# Recognizing the SEC7 domain of GBF1 with a minibinder

A surface that mixes hydrocarbon with polar groups sets a binder two tasks: to cover the nonpolar side chains closely, and to leave nearby amides and charges either paired or in water. The site considered here, on the SEC7 domain of human Golgi-specific brefeldin A-resistance guanine nucleotide exchange factor 1 (GBF1), is such a surface. Its helices expose aromatic and aliphatic side chains, bordered by asparagines, charged residues and glycine-containing loops.

Target sequence: ELIEIKNKKKLLITGTEQFNQKPKKGIQFLQEKGLLTIPMDNTEVAQWLRENPRLDKKMIGEFVSDRKNIDLLESFVSTFSFQGLRLDEALRLYLEAFRLPGEAPVIQRLLEAFTERWMNCNGSPFANSDACFSLAYAVIMLNTDQHNHNVRKQNAPMTLEEFRKNLKGVNGGKDFEQDILEDMYHAIKNE

The binder is a helical protein of 91 residues that meets the site mainly through its first and third helices.

Starting sequence: TKKRIELMQALVRGFIIPLVKNLIKSLEEDPNFIKTQSAIDFAEIITNLIKKYNLDYDVKKLKKEFDEVLAKGNDVEKLISILKDVAKKLQ

Here is the predicted structure of the unmutated complex.
């Protein structure tokens, strides 16, 4: 029984190394060894991606954001528990689990999945899903503006007033609650 | 370094383009939207972000065109044309 556990551990490590080179090969290796189901079970793989600290976050991001894996992305975001978290706090948890790719359509897909999950967990406190998406996007923009050395070098940092202005009317023609925006701004700035 | 600047600009474009499209839709559904404070607010968001993050668009010309068309408040087709050009060039 100890030998079986050690052998399973060894296979999981090998599958991880293969995933980090080419995600599909890692999945196929683990399927061939009976450690993952055939055909690919999205819930099973999503949990593996979340629970395995040896996986390369760049490769996780590429794999879950691949258009061929839309059902996997849905399962992946479902592994997050956002109940009771402010949007910026939930975004931090989400974006710590993988490396955000730099391509705009991919960012959009990842954030659409995030906002859908966040609203399922917390209800719909904003006018609509577009408002939630825009606010989530603005939070990422603020984080990049406050903490990216090269952006800071070329631009004065975004102020709270600028952050508010960027979101004027974005909540379905109305404004977001100003205390919430202020709390988000300071939480992100002080990180 | 270049990739991190490109990420910020990609983020800003990804924020602006949906706003532009929503503004066009609002104008097509109700031409009187051009007279609202919301139309002014969205034009300011677009202009300020293009300027702050140095997107590839003539921000001085854009601000002048927005100010003129919004002050008149009667040329919805001109405003839609400006917005379509913004969306096209920022894509």
């Amino acid at each position: 029984e100890l030998i079986e556990i050690k052998n399973k551990k060894k296979l999981l490590i090998t599958g991880t190394e293969q995933f980090n080179q080419k995600p599909k090969k890692g999945i196929q290796f683990l399927q061939e060894k009976g450690l993952l189901t055939i055909p690919m079970d999205n819930t099973e793989v999503a949990q593996w991606l979340r629970e395995n600290p040896r996986l390369d976050k760049k490769m996780i991001g590429e794999f879950v954001s691949d258009r061929k894996n839309i059902d996997l992305l849905e399962s992946f975001v479902s592994t997050f528990s956002f109940q009771g978290l402010r949007l910026d706090e939930a975004l931090r948890l989400y974006l710590e689990a993988f490396r955000l790719p730099g391509e705009a359509p991919v960012i959009q897909r990842l954030l659409e999945a995030f906002t859908e999950r966040w609203m399922n967990c917390n209800g719909s406190p904003f006018a609509n899903s577009d408002a939630c998406f825009s606010l989530a996007y603005a939070v990422i923009m603020l984080n990049t503006d406050q903490h990216n050395h090269n952006v800071r070098k070329q631009n004065a940092p975004m102020t709270l007033e600028e952050f508010r202005k960027n979101l004027k009317g974005v909540n379905g023609g109305k404004d977001f609650e100003q205390d919430i925006l202020e709390d988000m701004y300071h939480a992100i700035k002080n990180e | 370094t270049k990739k991190r600047i490109e990420l910020m600009q990609a983020l800003v474009r990804g924020f602006i383009i949906p706003l532009v499209k929503n503004l066009i839709k609002s104008l097509e559904e109700d031409p009187n939207f051009i007279k609202t404070q919301s139309a002014i607010d969205f034009a300011e968001i677009i202009t300020n972000l293009i300027k702050k993050y140095n997107l590839d668009y003539d921000v001085k010309k854009l601000k002048k065109e927005f100010d003129e068309v919004l002050a008149k408040g009667n040329d919805v087709e001109k405003l839609i044309s400006i917005l379509k050009d913004v969306a096209k060039k920022l894509q």

All structures and binding changes described here are computed from predicted interfaces, not measured. Each variant is made from the running best, initially the starting design.

## 1. Arg4Trp/Phe15Tyr

In binder helix 1, Arg4 grazes target Asn148, Asn150 and Val151, while Phe15 rests against target Ser134, Tyr137, Met141 and Leu167. The Arg4Trp/Phe15Tyr variant is predicted to bind about as well as the starting design, which stays in place.

Trp4 hydrogen-bonds to target Asn148, and Tyr15 to the backbone of target Asn166. Binder Met8 and Leu11 lose some nonpolar contacts, however, which may cancel the benefit.

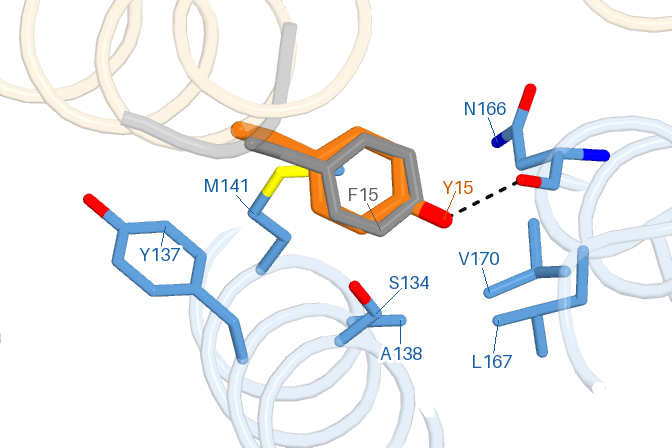
Phe15Tyr beside target Tyr137, Met141 and Asn166, with the old side chain gray, the new one orange and target residues blue. In every panel, a dashed line is a polar contact in that particular model; the text goes by what most predictions agree on, which may be fewer bonds.

## 2. Arg4Asp/Pro18Ile/Ile45Ala

Binder Arg4 lies at the target's Asn148 loop, Pro18 in helix 1 makes no lasting contact, and Ile45 in helix 3 leans on target Asn166. The Arg4Asp/Pro18Ile/Ile45Ala variant gains greatly in predicted affinity and becomes the running best.

Asp4 hydrogen-bonds to target Asn148 and Asn150, Ile18 covers target Phe133, Ser134 and Tyr137, and Ala45 retains only a faint contact. Replacing proline plausibly both regularizes the helix and buries aromatic surface, although the mutations' shares cannot be separated.

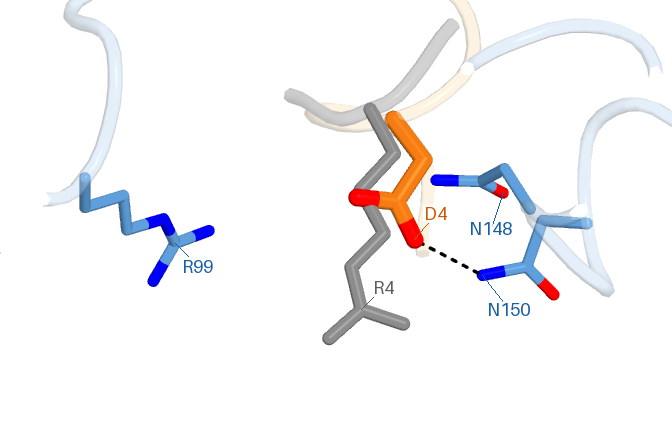
Arg4Asp with target Arg99, Asn148 and Asn150.

## 3. Gly14Gln/Asn22Val/Glu68Asp

Binder Gly14 just reaches target Tyr137, Asn22 brushes target Ser134, Gly169 and Val170, and Glu68 in helix 4 has no steady partner. The predicted effect of Gly14Gln/Asn22Val/Glu68Asp on binding is neutral, and the mutations are not kept.

Gln14 lies against target Tyr137 and hydrogen-bonds to target Gln108. Such a bond may only repay the cost of taking the amides out of water.

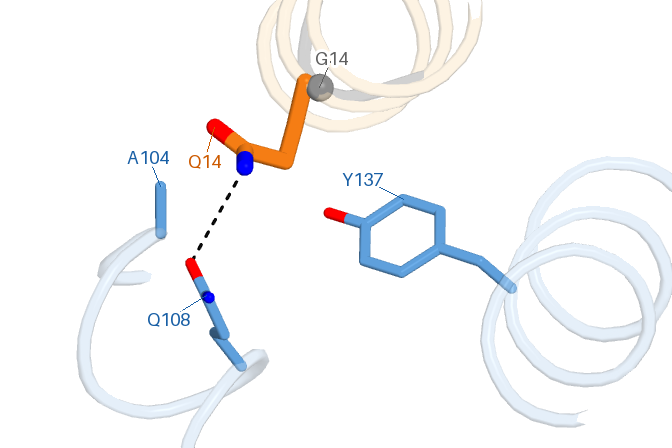
Gly14Gln with target Ala104, Gln108 and Tyr137.

## 4. Lys3Glu/Ile18Met/Leu19Thr

In helix 1, Lys3 sits near the like charge of target Lys58, Ile18 covers the target's Phe133 patch, and Leu19 skims target Asn166 and Val170. The Lys3Glu/Ile18Met/Leu19Thr mutant is expected to bind less avidly than the running best.

Glu3 forms a salt bridge with target Lys58, Met18 keeps isoleucine's partners, and Thr19 falls out of contact. Methionine's flexibility, or threonine's smaller nonpolar surface and lower helix propensity, may outweigh the improved charge pairing.

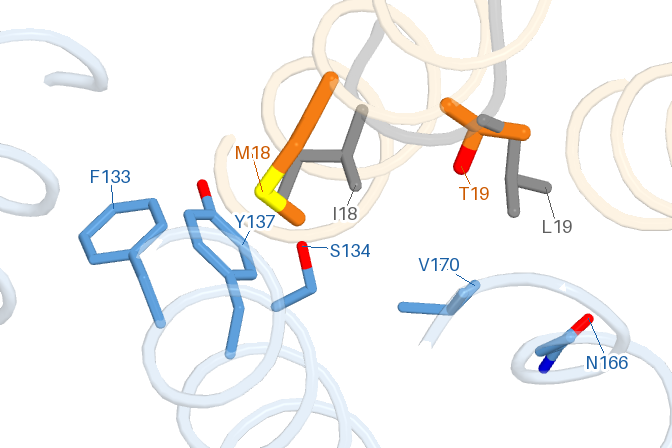
Ile18Met and Leu19Thr with target Phe133, Tyr137, Asn166 and Val170.

## 5. Leu7Ile/Val12Trp/Lys52Tyr

Binder Leu7 lightly touches the target around Gly102, and Val12 meets target Met141. Lys52, in helix 3, hydrogen-bonds to target Asn155 and Ala156, lies along Met158 and pairs with Glu162. With Leu7Ile/Val12Trp/Lys52Tyr introduced, predicted affinity falls sharply.

The binder can no longer be placed reliably, so no contacts explain the loss. One possibility is that tryptophan cannot fit the space valine occupies.

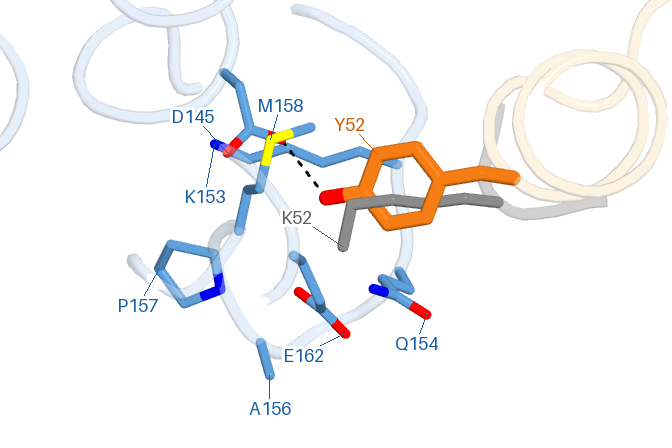
Lys52Tyr with target Asp145, Ala156, Met158 and Glu162.

## 6. Glu44Trp

Glu44, in binder helix 3, makes no persistent contact with the target. In the model, the Glu44Trp variant is likely to bind about as well as the running best, and it is set aside.

The indole settles against target Lys165, but binder Asp4, Met8 and Leu11 give up contacts. Extra surface at this edge apparently offers little net benefit.

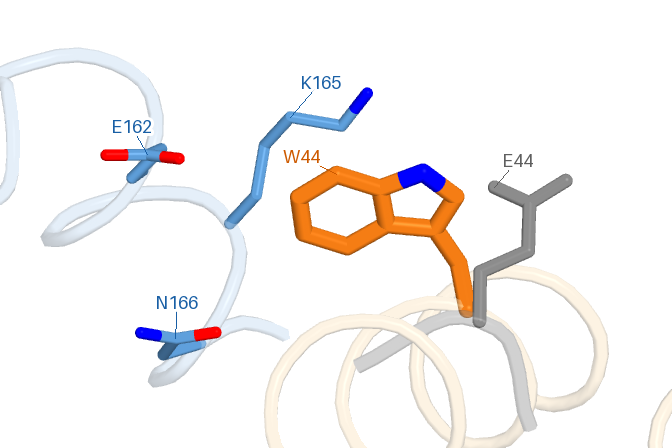
Glu44Trp with target Glu162, Lys165 and Asn166.

## 7. Phe15Trp/Glu44Gln/Lys52Val

Binder Phe15 nestles among target Tyr137, Ala138, Met141, Asn166 and Leu167. Binder Glu44 is unengaged, and Lys52 links the target's Ala156 loop with Glu162. The Phe15Trp/Glu44Gln/Lys52Val variant loses a great deal of predicted affinity.

Trp15 no longer reaches target Leu167, Val52 touches only target Asn155, and Gln44 remains free. The whole binder shifts, losing hydrogen bonds near its amino terminus. An oversized ring could cause this displacement, though the β-branched valine may contribute.

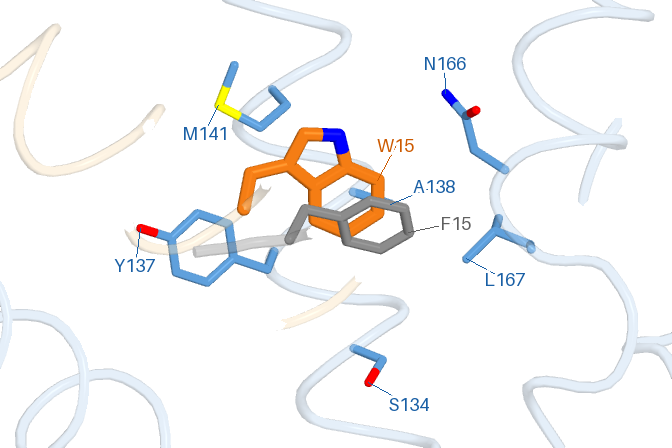
Phe15Trp with target Tyr137, Ala138, Met141 and Leu167.

## 8. Ser26Leu/Ser38Thr

Ser26 in helix 1 scarcely reaches target Gly173, and Ser38 in helix 3 has no stable contact. The Ser26Leu/Ser38Thr mutant is expected to bind slightly more avidly than the running best, and replaces it.

Leu26 rests on target Gly173, Thr38 approaches the same loop, and binder Lys25 gains a salt bridge to target Asp130. Glycine leaves the backbone accessible, so covering it with a longer side chain may account for the modest gain.

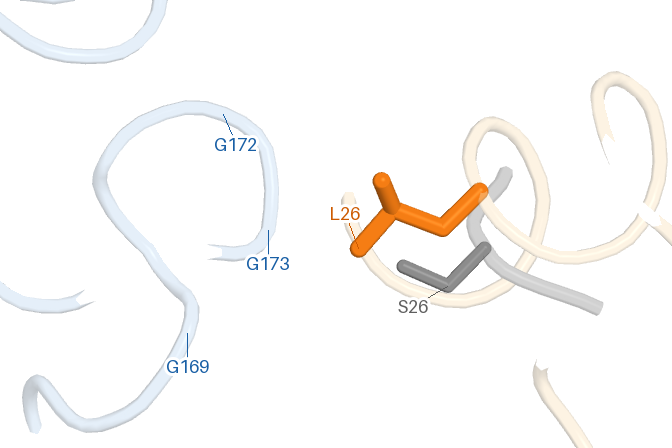
Ser26Leu with target Gly169, Gly172 and Gly173.

## 9. Val12Phe/Phe15Ile/Leu26Arg

Binder Val12 and Phe15 both adjoin target Met141, while Leu26 covers target Gly173. The computed effect of Val12Phe/Phe15Ile/Leu26Arg on binding is strongly negative.

Phe12 extends to target Val151, but Ile15 falls short of target Asn166 and Leu167, and Arg26 only skirts the glycine loop. Hydrogen bonds to target Asn150 also disappear. Moving the aromatic ring by a helical turn seems to spoil the match of shapes, with the arginine a possible further cost.

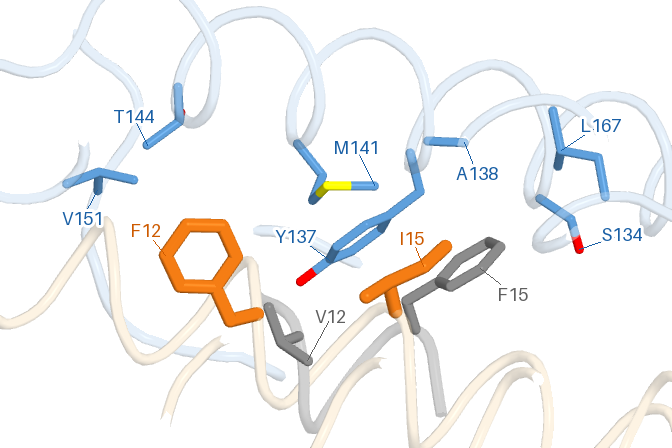
Phe15Ile and Val12Phe with target Tyr137, Met141, Val151 and Leu167.

## 10. Thr1Gly/Ile40Pro

The backbone of binder Thr1 hydrogen-bonds to target Asn150, whereas Ile40 in helix 3 has no regular target partner. With Thr1Gly/Ile40Pro introduced, modelled affinity holds steady, and the running best stands.

Gly1 preserves the bond, which needs no side chain. Pro40 stays off the interface and may be tolerated because it lies early in its helix, where proline is less disruptive.

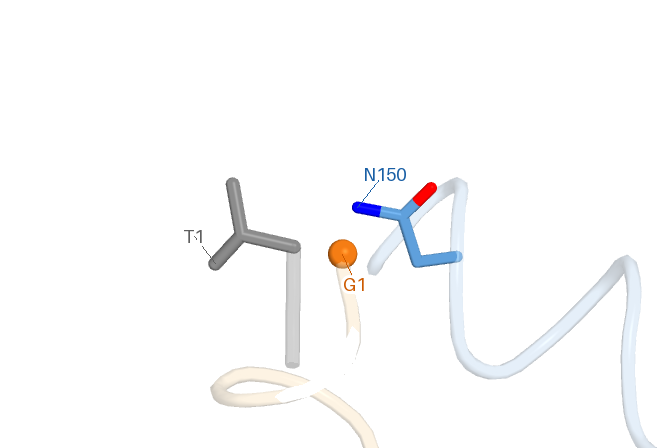
Thr1Gly with target Asn150.

## 11. Lys52Arg

Binder Lys52 bonds to the backbone of target Ala156, lies on Met158 and forms a salt bridge with Glu162. The Lys52Arg variant is predicted to bind about as avidly as the running best, so lysine stays.

Arg52 keeps the target Ala156 and Met158 contacts but pairs with target Asp145 instead. Trading one carboxylate for another appears to be an even exchange.

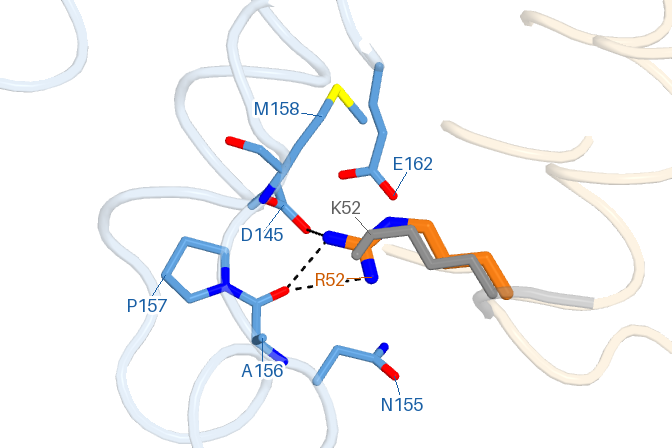
Lys52Arg with target Asp145, Ala156, Met158 and Glu162.

## 12. Thr1Asp/Lys52Leu

Binder Thr1 and Lys52 both make polar links, the former to target Asn150 and the latter to target Ala156 and Glu162. The Thr1Asp/Lys52Leu variant keeps its predicted affinity and is not carried forward.

Asp1 touches target Asn150 without the backbone bond, and Leu52 merely grazes target Asn155 and Glu162. The lysine's interactions thus seem dispensable, although a regained bond from binder Asp4 to target Asn148 may partly compensate.

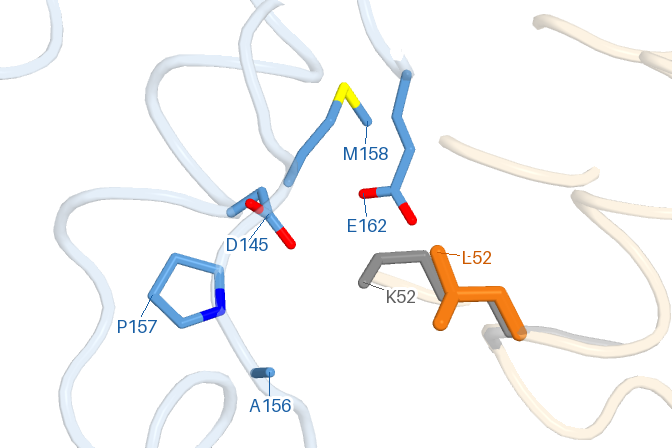
Lys52Leu with target Ala156, Met158 and Glu162.

## 13. Thr1Gly/Val20Ile/Phe42Tyr

Binder Thr1 bonds to target Asn150, Val20 lacks a steady contact, and Phe42 in helix 3 lies over target Gly169 and Val170. The modelled effect of Thr1Gly/Val20Ile/Phe42Tyr is neutral, leaving the running best unchanged.

Tyr42 retains the ring contacts and adds a hydrogen bond to the backbone of target Gly169. Gly1 loses its bond, and Ile20 remains uninvolved. The new hydroxyl may simply do no better with the target than with water.

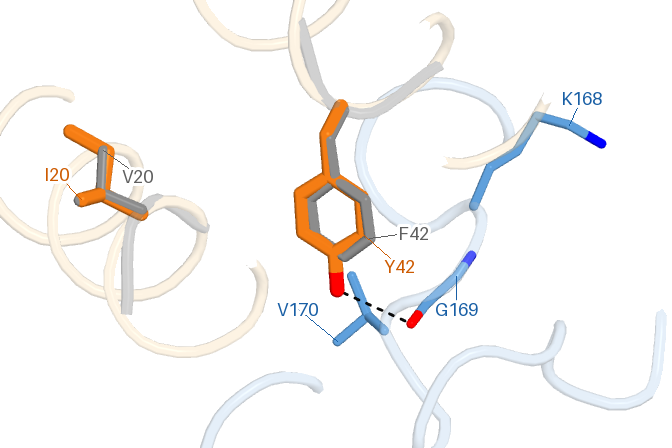
Phe42Tyr and Val20Ile with target Lys168, Gly169 and Val170.

## 14. Leu7Tyr

Leu7, in binder helix 1, makes only glancing contact with target Gly102. By prediction, the Leu7Tyr mutant should bind slightly more avidly, and it becomes the running best.

Tyr7 lies against both Gly102 and Thr144 of the target. No new hydrogen bond appears, so this small gain, attributable to a single mutation, probably comes from the ring filling space that leucine leaves open.

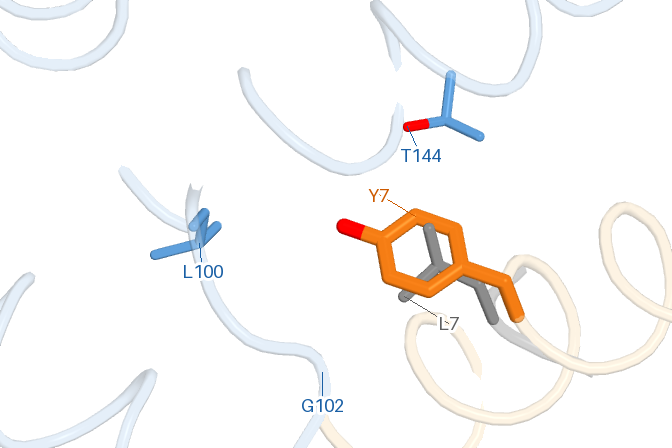
Leu7Tyr with target Leu100, Gly102 and Thr144.

## 15. Thr1Gln/Leu19Tyr/Leu49Gln

Binder Thr1 now only brushes target Asn150, Leu19 skims target Asn166 and Val170, and Leu49 in helix 3 rests on that same Asn166. With Thr1Gln/Leu19Tyr/Leu49Gln introduced, computed affinity falls.

Gln1 meets target Asn150, Tyr19 hydrogen-bonds to the backbone of target Lys168, and Gln49 bonds to target Asn166. Meanwhile binder Phe15, Ile18 and Phe42 each lose some packing. The added polar groups may disturb their neighbours and cost more to desolvate than their bonds return.

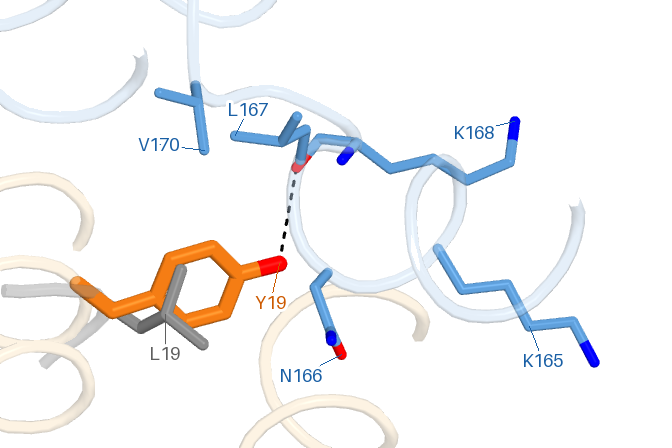
Leu19Tyr with target Asn166, Lys168 and Val170.

## 16. Asp4Tyr/Tyr53Thr

Binder Asp4 touches target Asn148 and hydrogen-bonds to Asn150, while Tyr53 in helix 3 bonds to target Asp145 and leans on Asn155. The Asp4Tyr/Tyr53Thr variant is expected to bind about as well as the running best and is not adopted.

Tyr4 moves onto target Val151, and Thr53 loses touch with the target. Either the lost hydrogen bonds are worth little, or the new nonpolar contact offsets them.

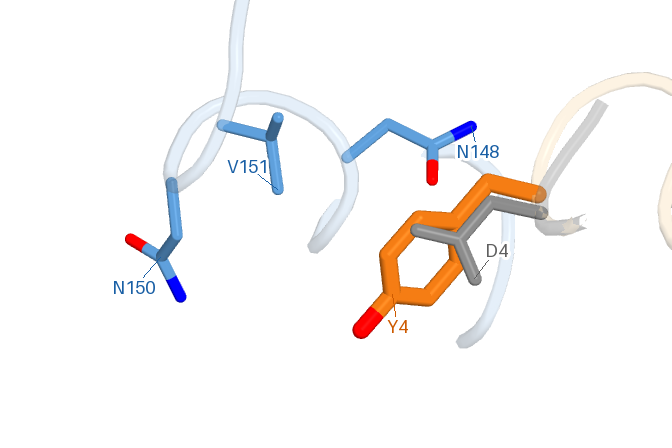
Asp4Tyr with target Asn148, Asn150 and Val151.

## What the site asks of a binder

The best design overall is variant 14, which carries Arg4Asp/Leu7Tyr/Pro18Ile/Ser26Leu/Ser38Thr/Ile45Ala. Its interface is modelled with confidence, and it is predicted to bind far more avidly than the starting design.

Final sequence: TKKDIEYMQALVRGFIIILVKNLIKLLEEDPNFIKTQTAIDFAEAITNLIKKYNLDYDVKKLKKEFDEVLAKGNDVEKLISILKDVAKKLQ

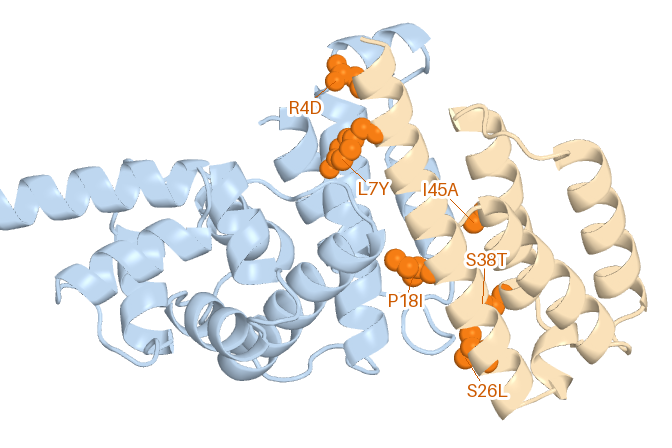
The final complex, with the target pale blue, the binder pale orange and the side chains that differ from the start as orange spheres.

The predictions favor a nonpolar stripe along binder helix 1, where Met8, Leu11, Val12, Phe15 and Ile18 cover the target helix running from Phe133 to Thr144. They favor compact valine at binder position 12, a phenylalanine-sized ring at 15 and isoleucine at 18, although these preferences rest on combined mutations. Smaller predicted gains accompany coverage of the target's loop glycines, by binder Tyr7 at one end and Leu26 with Thr38 at the other. Helix 3 supports the stripe with an aromatic ring at 42 and leucine at 49.

The polar rim is more permissive. Binder positions 1, 4, 52 and 53 each accept quite different side chains in at least one variant, and extra hydrogen bonds or salt bridges do not reliably improve predicted binding. The changes to avoid, judging by the variants that contain them, are bulky aromatics at 12, tryptophan or isoleucine at 15, proline at 18, and more polar replacements for the leucines at 19, 26 and 49.